The target is an Ecp2 effector protein domain-containing protein from Xylariales.

Target sequence: MKAVSLLAFVSPILAVAVRRESVGGPIPDDDIKVLCGAPPNFPDSDYPALDYSYPIGLLLDGGSRKLHVDAGPANCKQAACNSGGGAGVFVCNDQHNGVDLLLTDIAWFAQRVYDKCKHRLADGTDHVQKGQAFNPDNWNVILTDVGSTCTAST

Starting antibody Fv, numbered sequentially along each chain: VH: QVQLVQSGAEVKKPGASVKVSCKASGYTFTKYSHHWVRQAPGQGLEWMGYIMPPIGYTNYHQNFKDRVTMTRDTSISTAYMELSRLRSDDTAVYYCARTNSPHYRNRAMGPWGQGTTVTVSS VL: DIVMSQSPSSLSASVGDRVTITCKSSQSLSDDDGDDNLLAWYQQKPGKSPKLLIYWASTRASGVPDRFSGSGSGTDFTLTISSLQPEDFATYYCQQVDIGFTFGQGTKLEIK

Folding the sequences together gives this model.
């Protein structure tokens, strides 16, 4: 199933340039659509929040490094994961051209899913439900299970 | 008022360890990364590593990777740097610094702590 | 490591002079297509902690006088003091904040 974003048809392009110096990421937090439990075609998961610390940290530590994702729609790549698999970060490209995305931008959207889809279990531990955050330039970030093998080049 | 206050000066023998603390006030500690930088007498600044949110991911410069540990205690807004297997060329002033902003692209450092002098001599 | 080379190592100048300090990185610090060059400048006076002057190569930190400006992109960067003041006697460092956070070796500015 394609991870097509309806937000792709309405882009707040001007807001990015004006808000670069504000607290937060390249797009203000309240302008980012996050869907917990989405998308249906990726594995459901509800990993402990701590399992996302390494993959998100690795992306935040990315500096000016970029990840290439081939033309979409719905062309997806693992951006970061633990070496034994499990909790990881995917990027999906819905543009009709390839994209080169800053690792730190991917991380920022991953943090939006982390924060929005984090919840506390009865035993007092925090878990993060599978979730998806959309960039208005037609790419998106998914936090979920990557399986038993990390294919990210991190 | 944003402030970083470091623990006092230390004198150590070669082979020992030192743990320097950095107590933060005036901001939400858990929203910012904290760096450690050292400066040997008469020398320039040397980046050692940092610890960053959300849950304390660390990255250390290769020169310290085997000997340094950076931690934090969020309940008391304090960052720590521990350097083990000290040798005489570890004599330096050790600084903590917060990132300028919680923004991931604003990776510059300031405010800074006052520095902690660590002297390693036999 | 990304190597940061500052020039000159030391500099003497008079009050009122225009001073430039250069910094060159071994690889581009541009975050591509964005305006952000991952380069900062610091001032350090003897016996004091460093103070952030400039981030993103050209943006002045809060409270920094407007006689301090930064310019450059990619691999070549310049800090300019447009009219040197007596309190500007210090050592200046550039730092890349891309990968590894390395500092330049410093430029000592002495007032004639």
């Amino acid at each position: 199933m394609k991870a097509v974003s309806l937000l792709a048809f309405v882009s707040p392009i001007l807001a990015v340039a004006v808000r670069r110096e504000s607290v937060g990421g390249p797009i203000p937090d309240d302008d980012i659509k996050v869907l917990c439990g989405a998308p249906p075609n990726f594995p459901d998961s509800d990993y402990p929040a701590l399992d996302y610390s390494y993959p998100i940290g690795l992306l935040l530590d990315g500096g000016s490094r970029k990840l290439h994702v081939d033309a979409g729609p719905a062309n997806c790549k693992q951006a970061a994961c633990n070496s034994g698999g499990g909790a990881g970060v995917f990027v999906c490209n819905d543009q009709h051209n390839g994209v080169d995305l800053l690792l730190t931008d991917i991380a920022w959207f991953a943090q939006r899913v982390y924060d929005k889809c984090k919840h506390r279990l009865a035993d007092g531990t925090d878990h993060v439900q599978k979730g998806q955050a959309f960039n208005p330039d037609n790419w998106n970030v998914i936090l979920t299970d990557v399986g038993s093998t990390c294919t990210a080049s991190t | 008022q944003v402030q970083l206050v470091q623990s006092g000066a230390e004198v150590k023998k070669p082979g020992a360890s030192v743990k320097v603390s950095c107590k933060a006030s005036g901001y939400t500690f858990t929203k910012y990364s904290h760096h450690w930088v050292r400066q040997a007498p008469g020398q320039g600044l040397e980046w050692m590593g940092y610890i960053m949110p959300p849950i304390g991911y660390t990255n250390y410069h290769q020169n310290f990777k085997d000997r340094v540990t950076m931690t934090r205690d969020t309940s008391i807004s304090t960052a720590y740097m521990e350097l083990s297997r000290l040798r005489s060329d570890d004599t330096a002033v050790y600084y903590c610094a917060r990132t300028n902003s919680p923004h991931y692209r604003n990776r510059a450092m300031g405010p800074w702590g006052q520095g902690t002098t660590v002297t390693v001599s036999s | 490591d990304i190597v940061m080379s500052q020039s000159p190592s030391s500099l003497s100048a008079s009050v009122g002079d225009r001073v430039t300090i250069t910094c060159k990185s071994s690889q581009s610090l541009s975050d591509d297509d964005g305006d952000d060059n991952l380069l900062a400048w610091y001032q350090q006076k003897p016996g004091k902690s460093p103070k952030l002057l400039i981030y993103w190569a050209s943006t002045r930190a809060s409270g920094v006088p407007d006689r301090f400006s930064g310019s450059g992109s990619g691999t070549d960067f310049t800090l300019t003091i447009s009219s040197l003041q007596p309190e500007d006697f210090a050592t200046y460092y550039c730092q890349q904040v891309d990968i590894g956070f390395t500092f330049g070796q410093g430029t000592k500015l002495e007032i004639k």

All structures and binding outcomes here are computed predictions, not assay measurements.

Q: Heavy-chain M52 rests against target G57 and L60, and heavy-chain Y57 against target Y54, G57, L58 and D61. Heavy-chain N59 hydrogen-bonds to target D61, and heavy-chain H103 to the target's G24–G25 backbone. Is heavy-chain M52N/Y57M/N59H/H103N expected to increase affinity?

A: No; a large decrease is expected, so the start remains the working design. No reliable pose emerges. Disturbing helix and loop contacts together probably costs too much, but no single swap can be blamed.

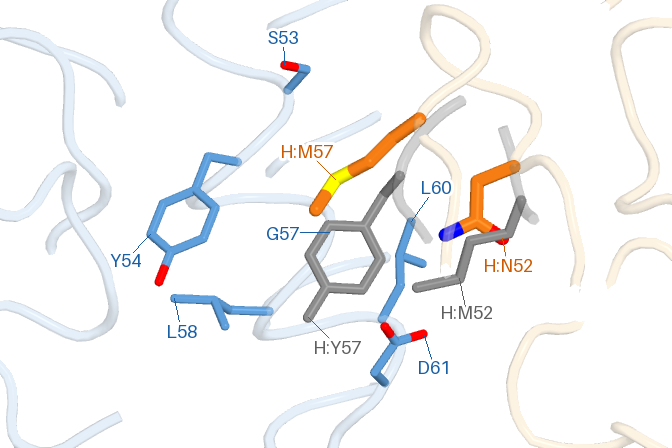
Heavy-chain Y57M/M52N near target Y54, G57, L60 and D61, with old side chains gray, new ones orange and target residues blue. Here and below, any dashes link polar atoms that lie close in one sampled model; the text follows the consensus of the predictions, so the two can differ.

Q: Heavy-chain Y50 hydrogen-bonds to target D61, heavy-chain R105 forms a salt bridge with target D105, and light-chain L38 lies against target G63 and S64. What is the predicted effect of heavy-chain Y50A/R105Y with light-chain L38R?

A: Strongly negative, and the swaps are dropped. The binder cannot be placed confidently. Alanine lacks the hydroxyl and tyrosine the charge that suited those target aspartates, which may contribute.

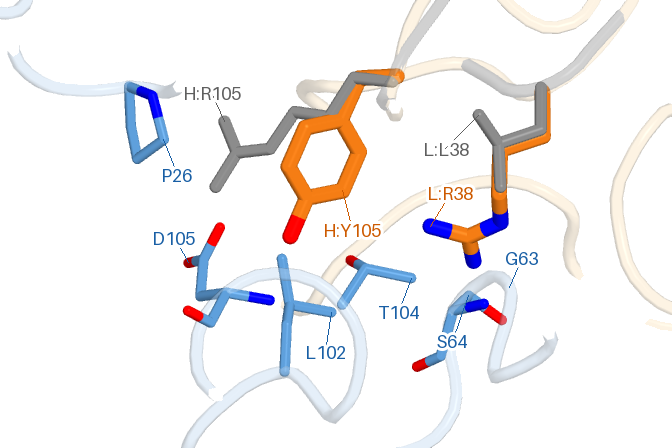
Heavy-chain R105Y and light-chain L38R, overlaid on the earlier pose, near target G63, S64 and D105.

Q: Heavy-chain H103 bonds to the target's G24–G25 backbone, while light-chain D35 and D36 form salt bridges with target R20. Does heavy-chain H103I with light-chain D35I/D36Q make the modelled binder stickier?

A: No, it is predicted to be far less sticky, and the working design stands. The pose is uncertain, plausibly because isoleucine's side chain cannot hydrogen-bond and the charges facing target R20 are gone.

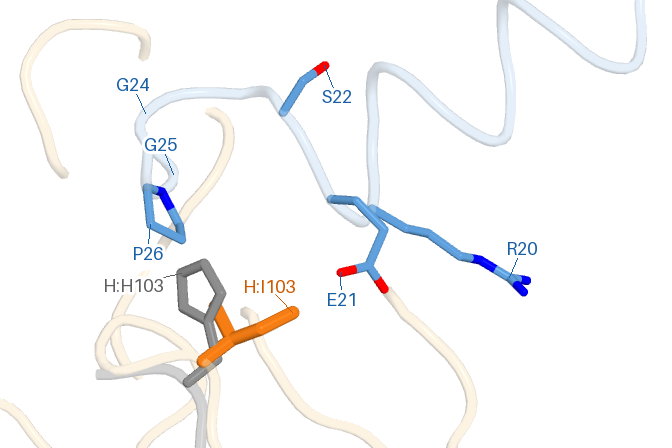
Heavy-chain H103I near target G24, G25 and P26.

Q: Light-chain L38 touches the target loop at G63 and S64. Is light-chain L38Y expected to raise affinity?

A: Yes, a large increase is expected, and this becomes the working design. Tyrosine keeps that packing and hydrogen-bonds to the backbone of target G63. Glycine leaves its backbone exposed, so a flat ring probably fits there better than branched leucine. The gain comes despite losses elsewhere, including the heavy-chain R105 salt bridge.

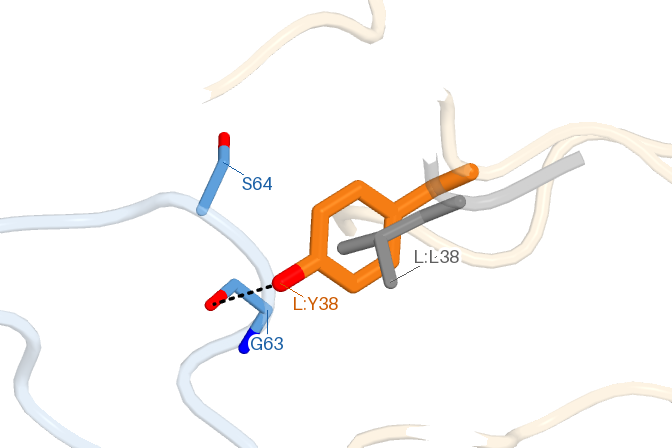
Light-chain L38Y beside target G63 and S64.

Q: Heavy-chain P102 grazes target V23. Light-chain D36 forms a salt bridge with target R20, which light-chain T59 only brushes. What is the predicted effect of heavy-chain P102E with light-chain D36G/T59R?

A: Positive, and all three carry forward. Heavy-chain E102 just reaches target W108, light-chain R59 skims target V23, and light-chain G36 has no lasting partner. These contacts hardly explain the gain. It may come from a shift in pose, which brings heavy-chain Y50, Y57 and H103 to target L60, S53 and W108, respectively.

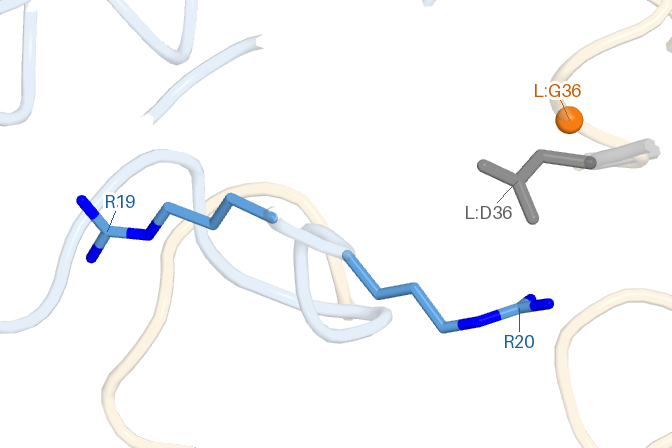
Light-chain D36G near target R19 and R20.

Q: Heavy-chain M52 touches target L60, heavy-chain E102 grazes target W108, and heavy-chain H103 rests on target G25 and W108. Light-chain G36 is unengaged. Does heavy-chain M52F/E102P/H103D with light-chain G36D make the modelled binder stickier?

A: Yes, it is predicted to be stickier and becomes the working design. Heavy-chain F52 spans target L60 and Q111, and heavy-chain D103 lies against target G25 and P26. The restored proline and aspartate make little or no contact. The ring may fill the space between the target's helices better, though its contribution is not isolated.

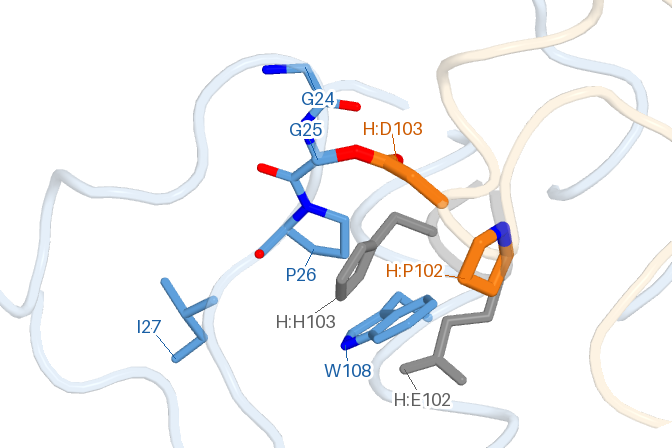
Heavy-chain H103D/E102P near target G25, P26 and W108.

Q: Heavy-chain N59 bonds to target D61, and heavy-chain R105 again pairs with target D105 while touching target G25, P26 and L102. Light-chain Y38 and D98 bond to target G63 and S64, respectively. Is heavy-chain N59S/R105G with light-chain Y38G/D98Y expected to increase affinity?

A: No; a decrease is expected, and the swaps are set aside. The pose moves. The serine still bonds to target D61 and the new tyrosine meets target S64 and R65, but both glycines scarcely reach the target. Losing the salt bridge and the ring over target G63 is the likely cost.

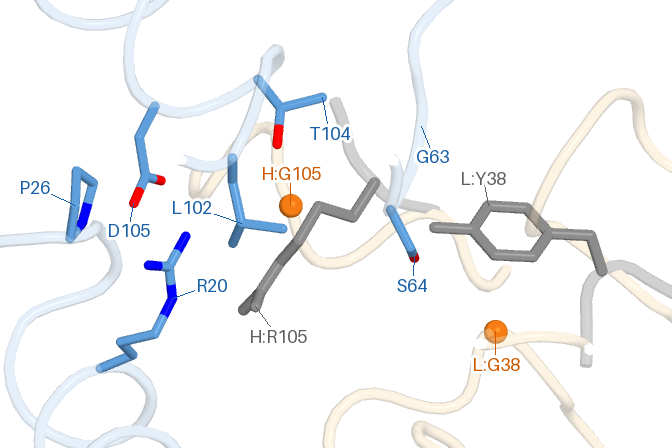
Heavy-chain R105G and light-chain Y38G near target G63, S64, L102 and D105.

Q: Heavy-chain F52 contacts target L60 and Q111, heavy-chain I55 nestles among target S53, I56 and Y114, and light-chain Y38 covers target G63 and S64. What is the computed effect of heavy-chain F52Y/I55N with light-chain Y38D on binding?

A: Negative, so the working design stays. Heavy-chain Y52 keeps the ring's contacts, while heavy-chain N55 gains a hydrogen bond to target Q111 but leaves target I56. Light-chain D38 only brushes the loop. Lost nonpolar packing probably outweighs the added bond.

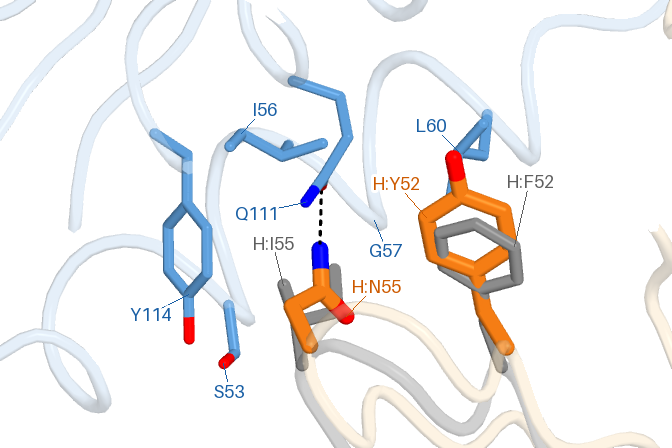
Heavy-chain I55N/F52Y near target I56, L60, Q111 and Y114.

Q: Light-chain Y38 lies on target G63 and S64 and hydrogen-bonds to the glycine's backbone. Does light-chain Y38F make the modelled binder stickier?

A: No, it is predicted to be about equally sticky, and tyrosine stays. Phenylalanine retains the packing without the hydrogen bond, suggesting that the ring matters more than its hydroxyl.

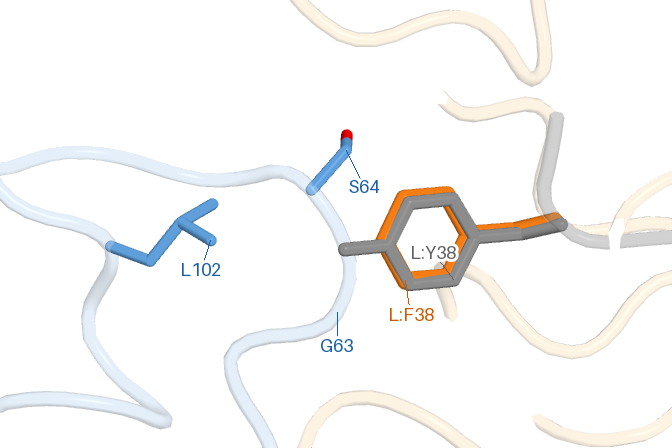
Light-chain Y38F near target G63, S64 and L102.

Q: Heavy-chain S33 only just reaches target L60. Is heavy-chain S33V expected to increase affinity?

A: No; little change is expected, and serine stays. Valine does settle against target L60, but heavy-chain Y50 loses that contact and heavy-chain Y57 releases target D61. Gains and losses may cancel.

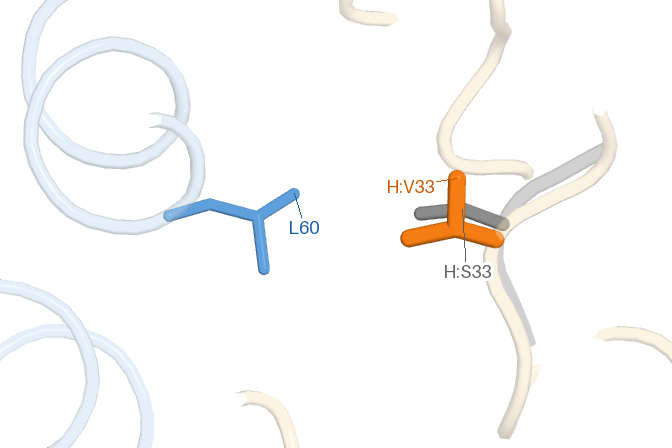
Heavy-chain S33V beside target L60.

Q: Light-chain R59 now has no consistent contact with the target. What is the predicted effect of light-chain R59Y?

A: Neutral, so arginine remains. Tyrosine merely skims target R19 and E21, probably burying too little surface to matter.

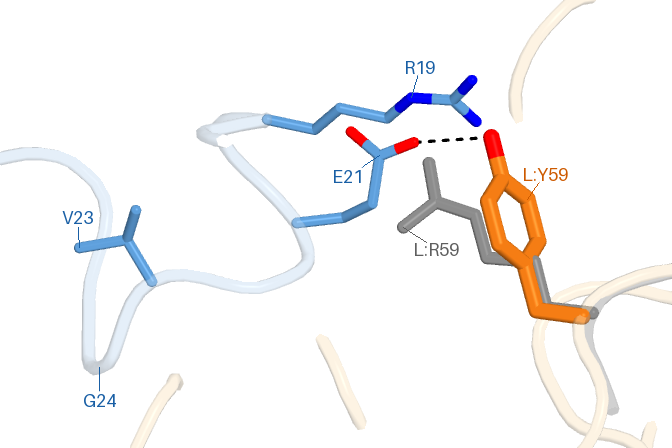
Light-chain R59Y near target R19, E21 and V23.

Q: Light-chain D33 forms a salt bridge with target K66, while heavy-chain N106 and light-chain R59 lack regular target partners. Does heavy-chain N106D with light-chain D33S/R59S make the modelled binder stickier?

A: No, its predicted stickiness is about the same, and nothing carries forward. None of the new residues holds on to the target, so the salt bridge appears dispensable.

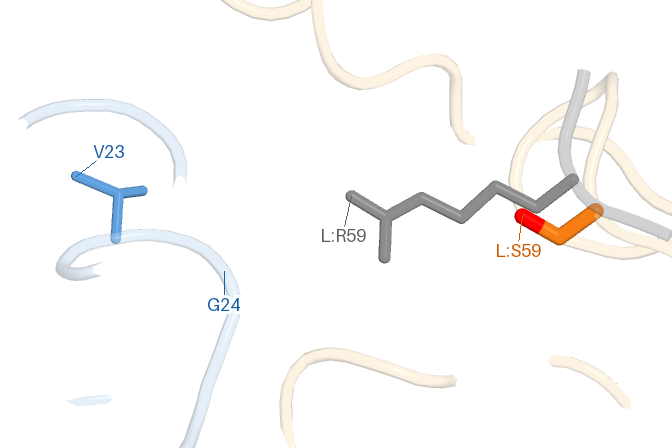
Light-chain R59S near target V23 and G24.

Q: Heavy-chain F52 touches target L60 and Q111, heavy-chain I55 sits against target S53, I56 and Y114, and heavy-chain N59 bonds to target D61. Is heavy-chain F52M/I55Y/N59A expected to raise affinity?

A: No; a large decrease is expected, and the working design stands. Methionine misses target Q111, tyrosine keeps its neighbours but loses a backbone hydrogen bond with target S53, and alanine cannot bond to target D61. The pose shifts, and heavy-chain Y57 loses its bond to that aspartate too. The bulky tyrosine and the thinner polar network may both contribute.

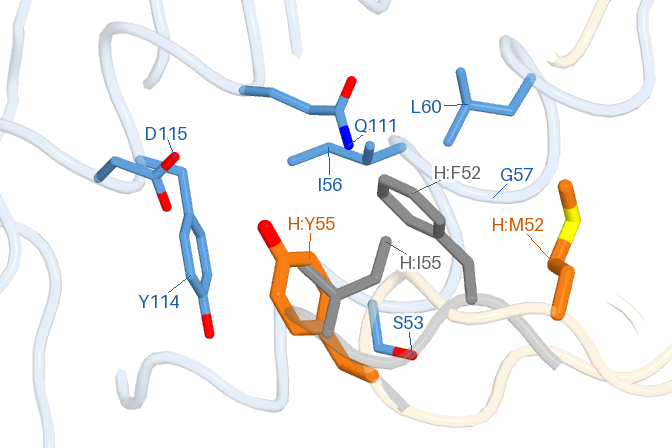
Heavy-chain I55Y/F52M near target S53, I56, L60, Q111 and Y114.

Q: Heavy-chain Y57 lies along target Y54 and G57 and bonds to target S53 and D61. Heavy-chain D103 touches target G25 and P26, and heavy-chain R107 bonds to the backbone of target L60. What is the predicted effect of heavy-chain Y57N/D103P/R107F?

A: Strongly negative, and the swaps are discarded. Without a dependable pose, any explanation is tentative: asparagine covers less helix, proline may reshape the binder's loop, and phenylalanine cannot supply arginine's hydrogen bond.

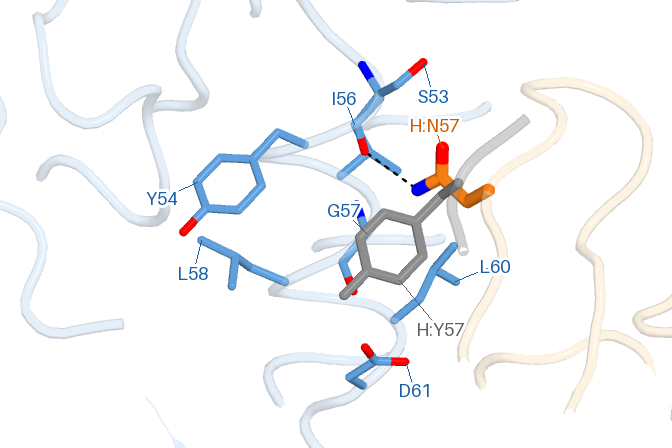
Heavy-chain Y57N near target S53, Y54, G57 and D61.

Q: Light-chain D33 pairs with the positive charge of target K66. Does light-chain D33E make the modelled binder stickier?

A: No, it is computed to be about as sticky, and aspartate stays. The longer glutamate loses the salt bridge, again suggesting that this pairing contributes little, perhaps because water competes for both charges.

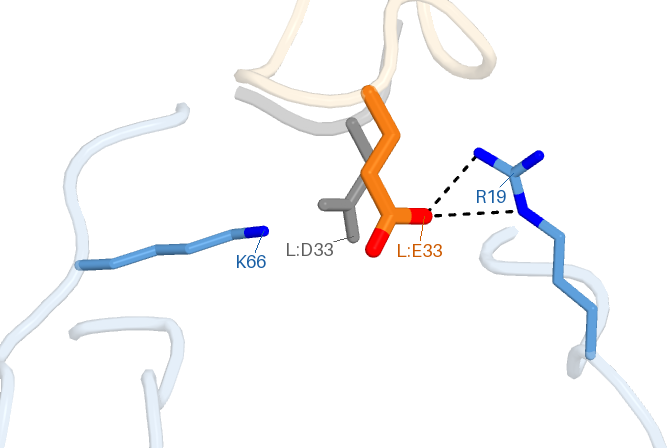
Light-chain D33E near target R19 and K66.

Q: Light-chain D98 hydrogen-bonds to the backbone and side chain of target S64. Is light-chain D98S expected to increase affinity?

A: No; essentially no change is expected, and aspartate is kept. Serine still bonds to target S64, partly backbone to backbone, so a negative charge seems unnecessary here.

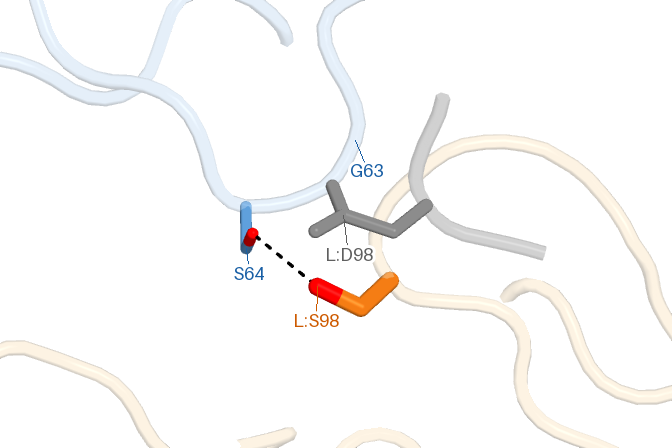
Light-chain D98S beside target G63 and S64.

The best design overall carries heavy-chain M52F/H103D and light-chain L38Y/T59R. It is predicted to bind far better than the start, with a confidently modelled interface.

Final sequence: VH: QVQLVQSGAEVKKPGASVKVSCKASGYTFTKYSHHWVRQAPGQGLEWMGYIFPPIGYTNYHQNFKDRVTMTRDTSISTAYMELSRLRSDDTAVYYCARTNSPDYRNRAMGPWGQGTTVTVSS VL: DIVMSQSPSSLSASVGDRVTITCKSSQSLSDDDGDDNYLAWYQQKPGKSPKLLIYWASRRASGVPDRFSGSGSGTDFTLTISSLQPEDFATYYCQQVDIGFTFGQGTKLEIK

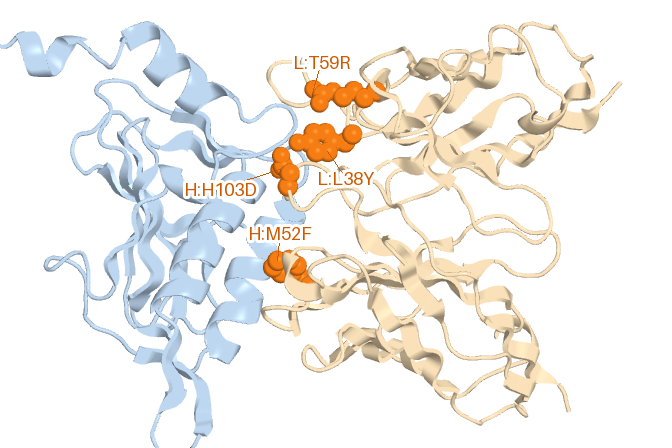
The whole final complex, with the target pale blue, the binder pale orange and side chains that differ from the start as orange spheres.

The predictions most clearly favor an aromatic ring at light-chain position 38, either tyrosine or phenylalanine, over target G63 and S64. Nearby, light-chain position 98 can hydrogen-bond through aspartate or serine.

The heavy-chain preferences are less certain because they come from contacts and grouped swaps. Along the target's helices, the predictions favor nonpolar packing from heavy-chain F52, I55 and Y104, the last never varied. They also favor hydrogen-bond donors: heavy-chain Y50, Y57 and N59 around target D61, and heavy-chain R107 at the backbone of target L60. Heavy-chain D103 and R105 cover target G25 and P26, with the arginine's charge matching target D105.

Heavy-chain position 33 and light-chain positions 33 and 59 tolerate the swaps tried on the best design, without predicted gain. The changes to avoid are those that trade the central rings for small or polar side chains, or strip partners from target D61 and D105, especially several at once.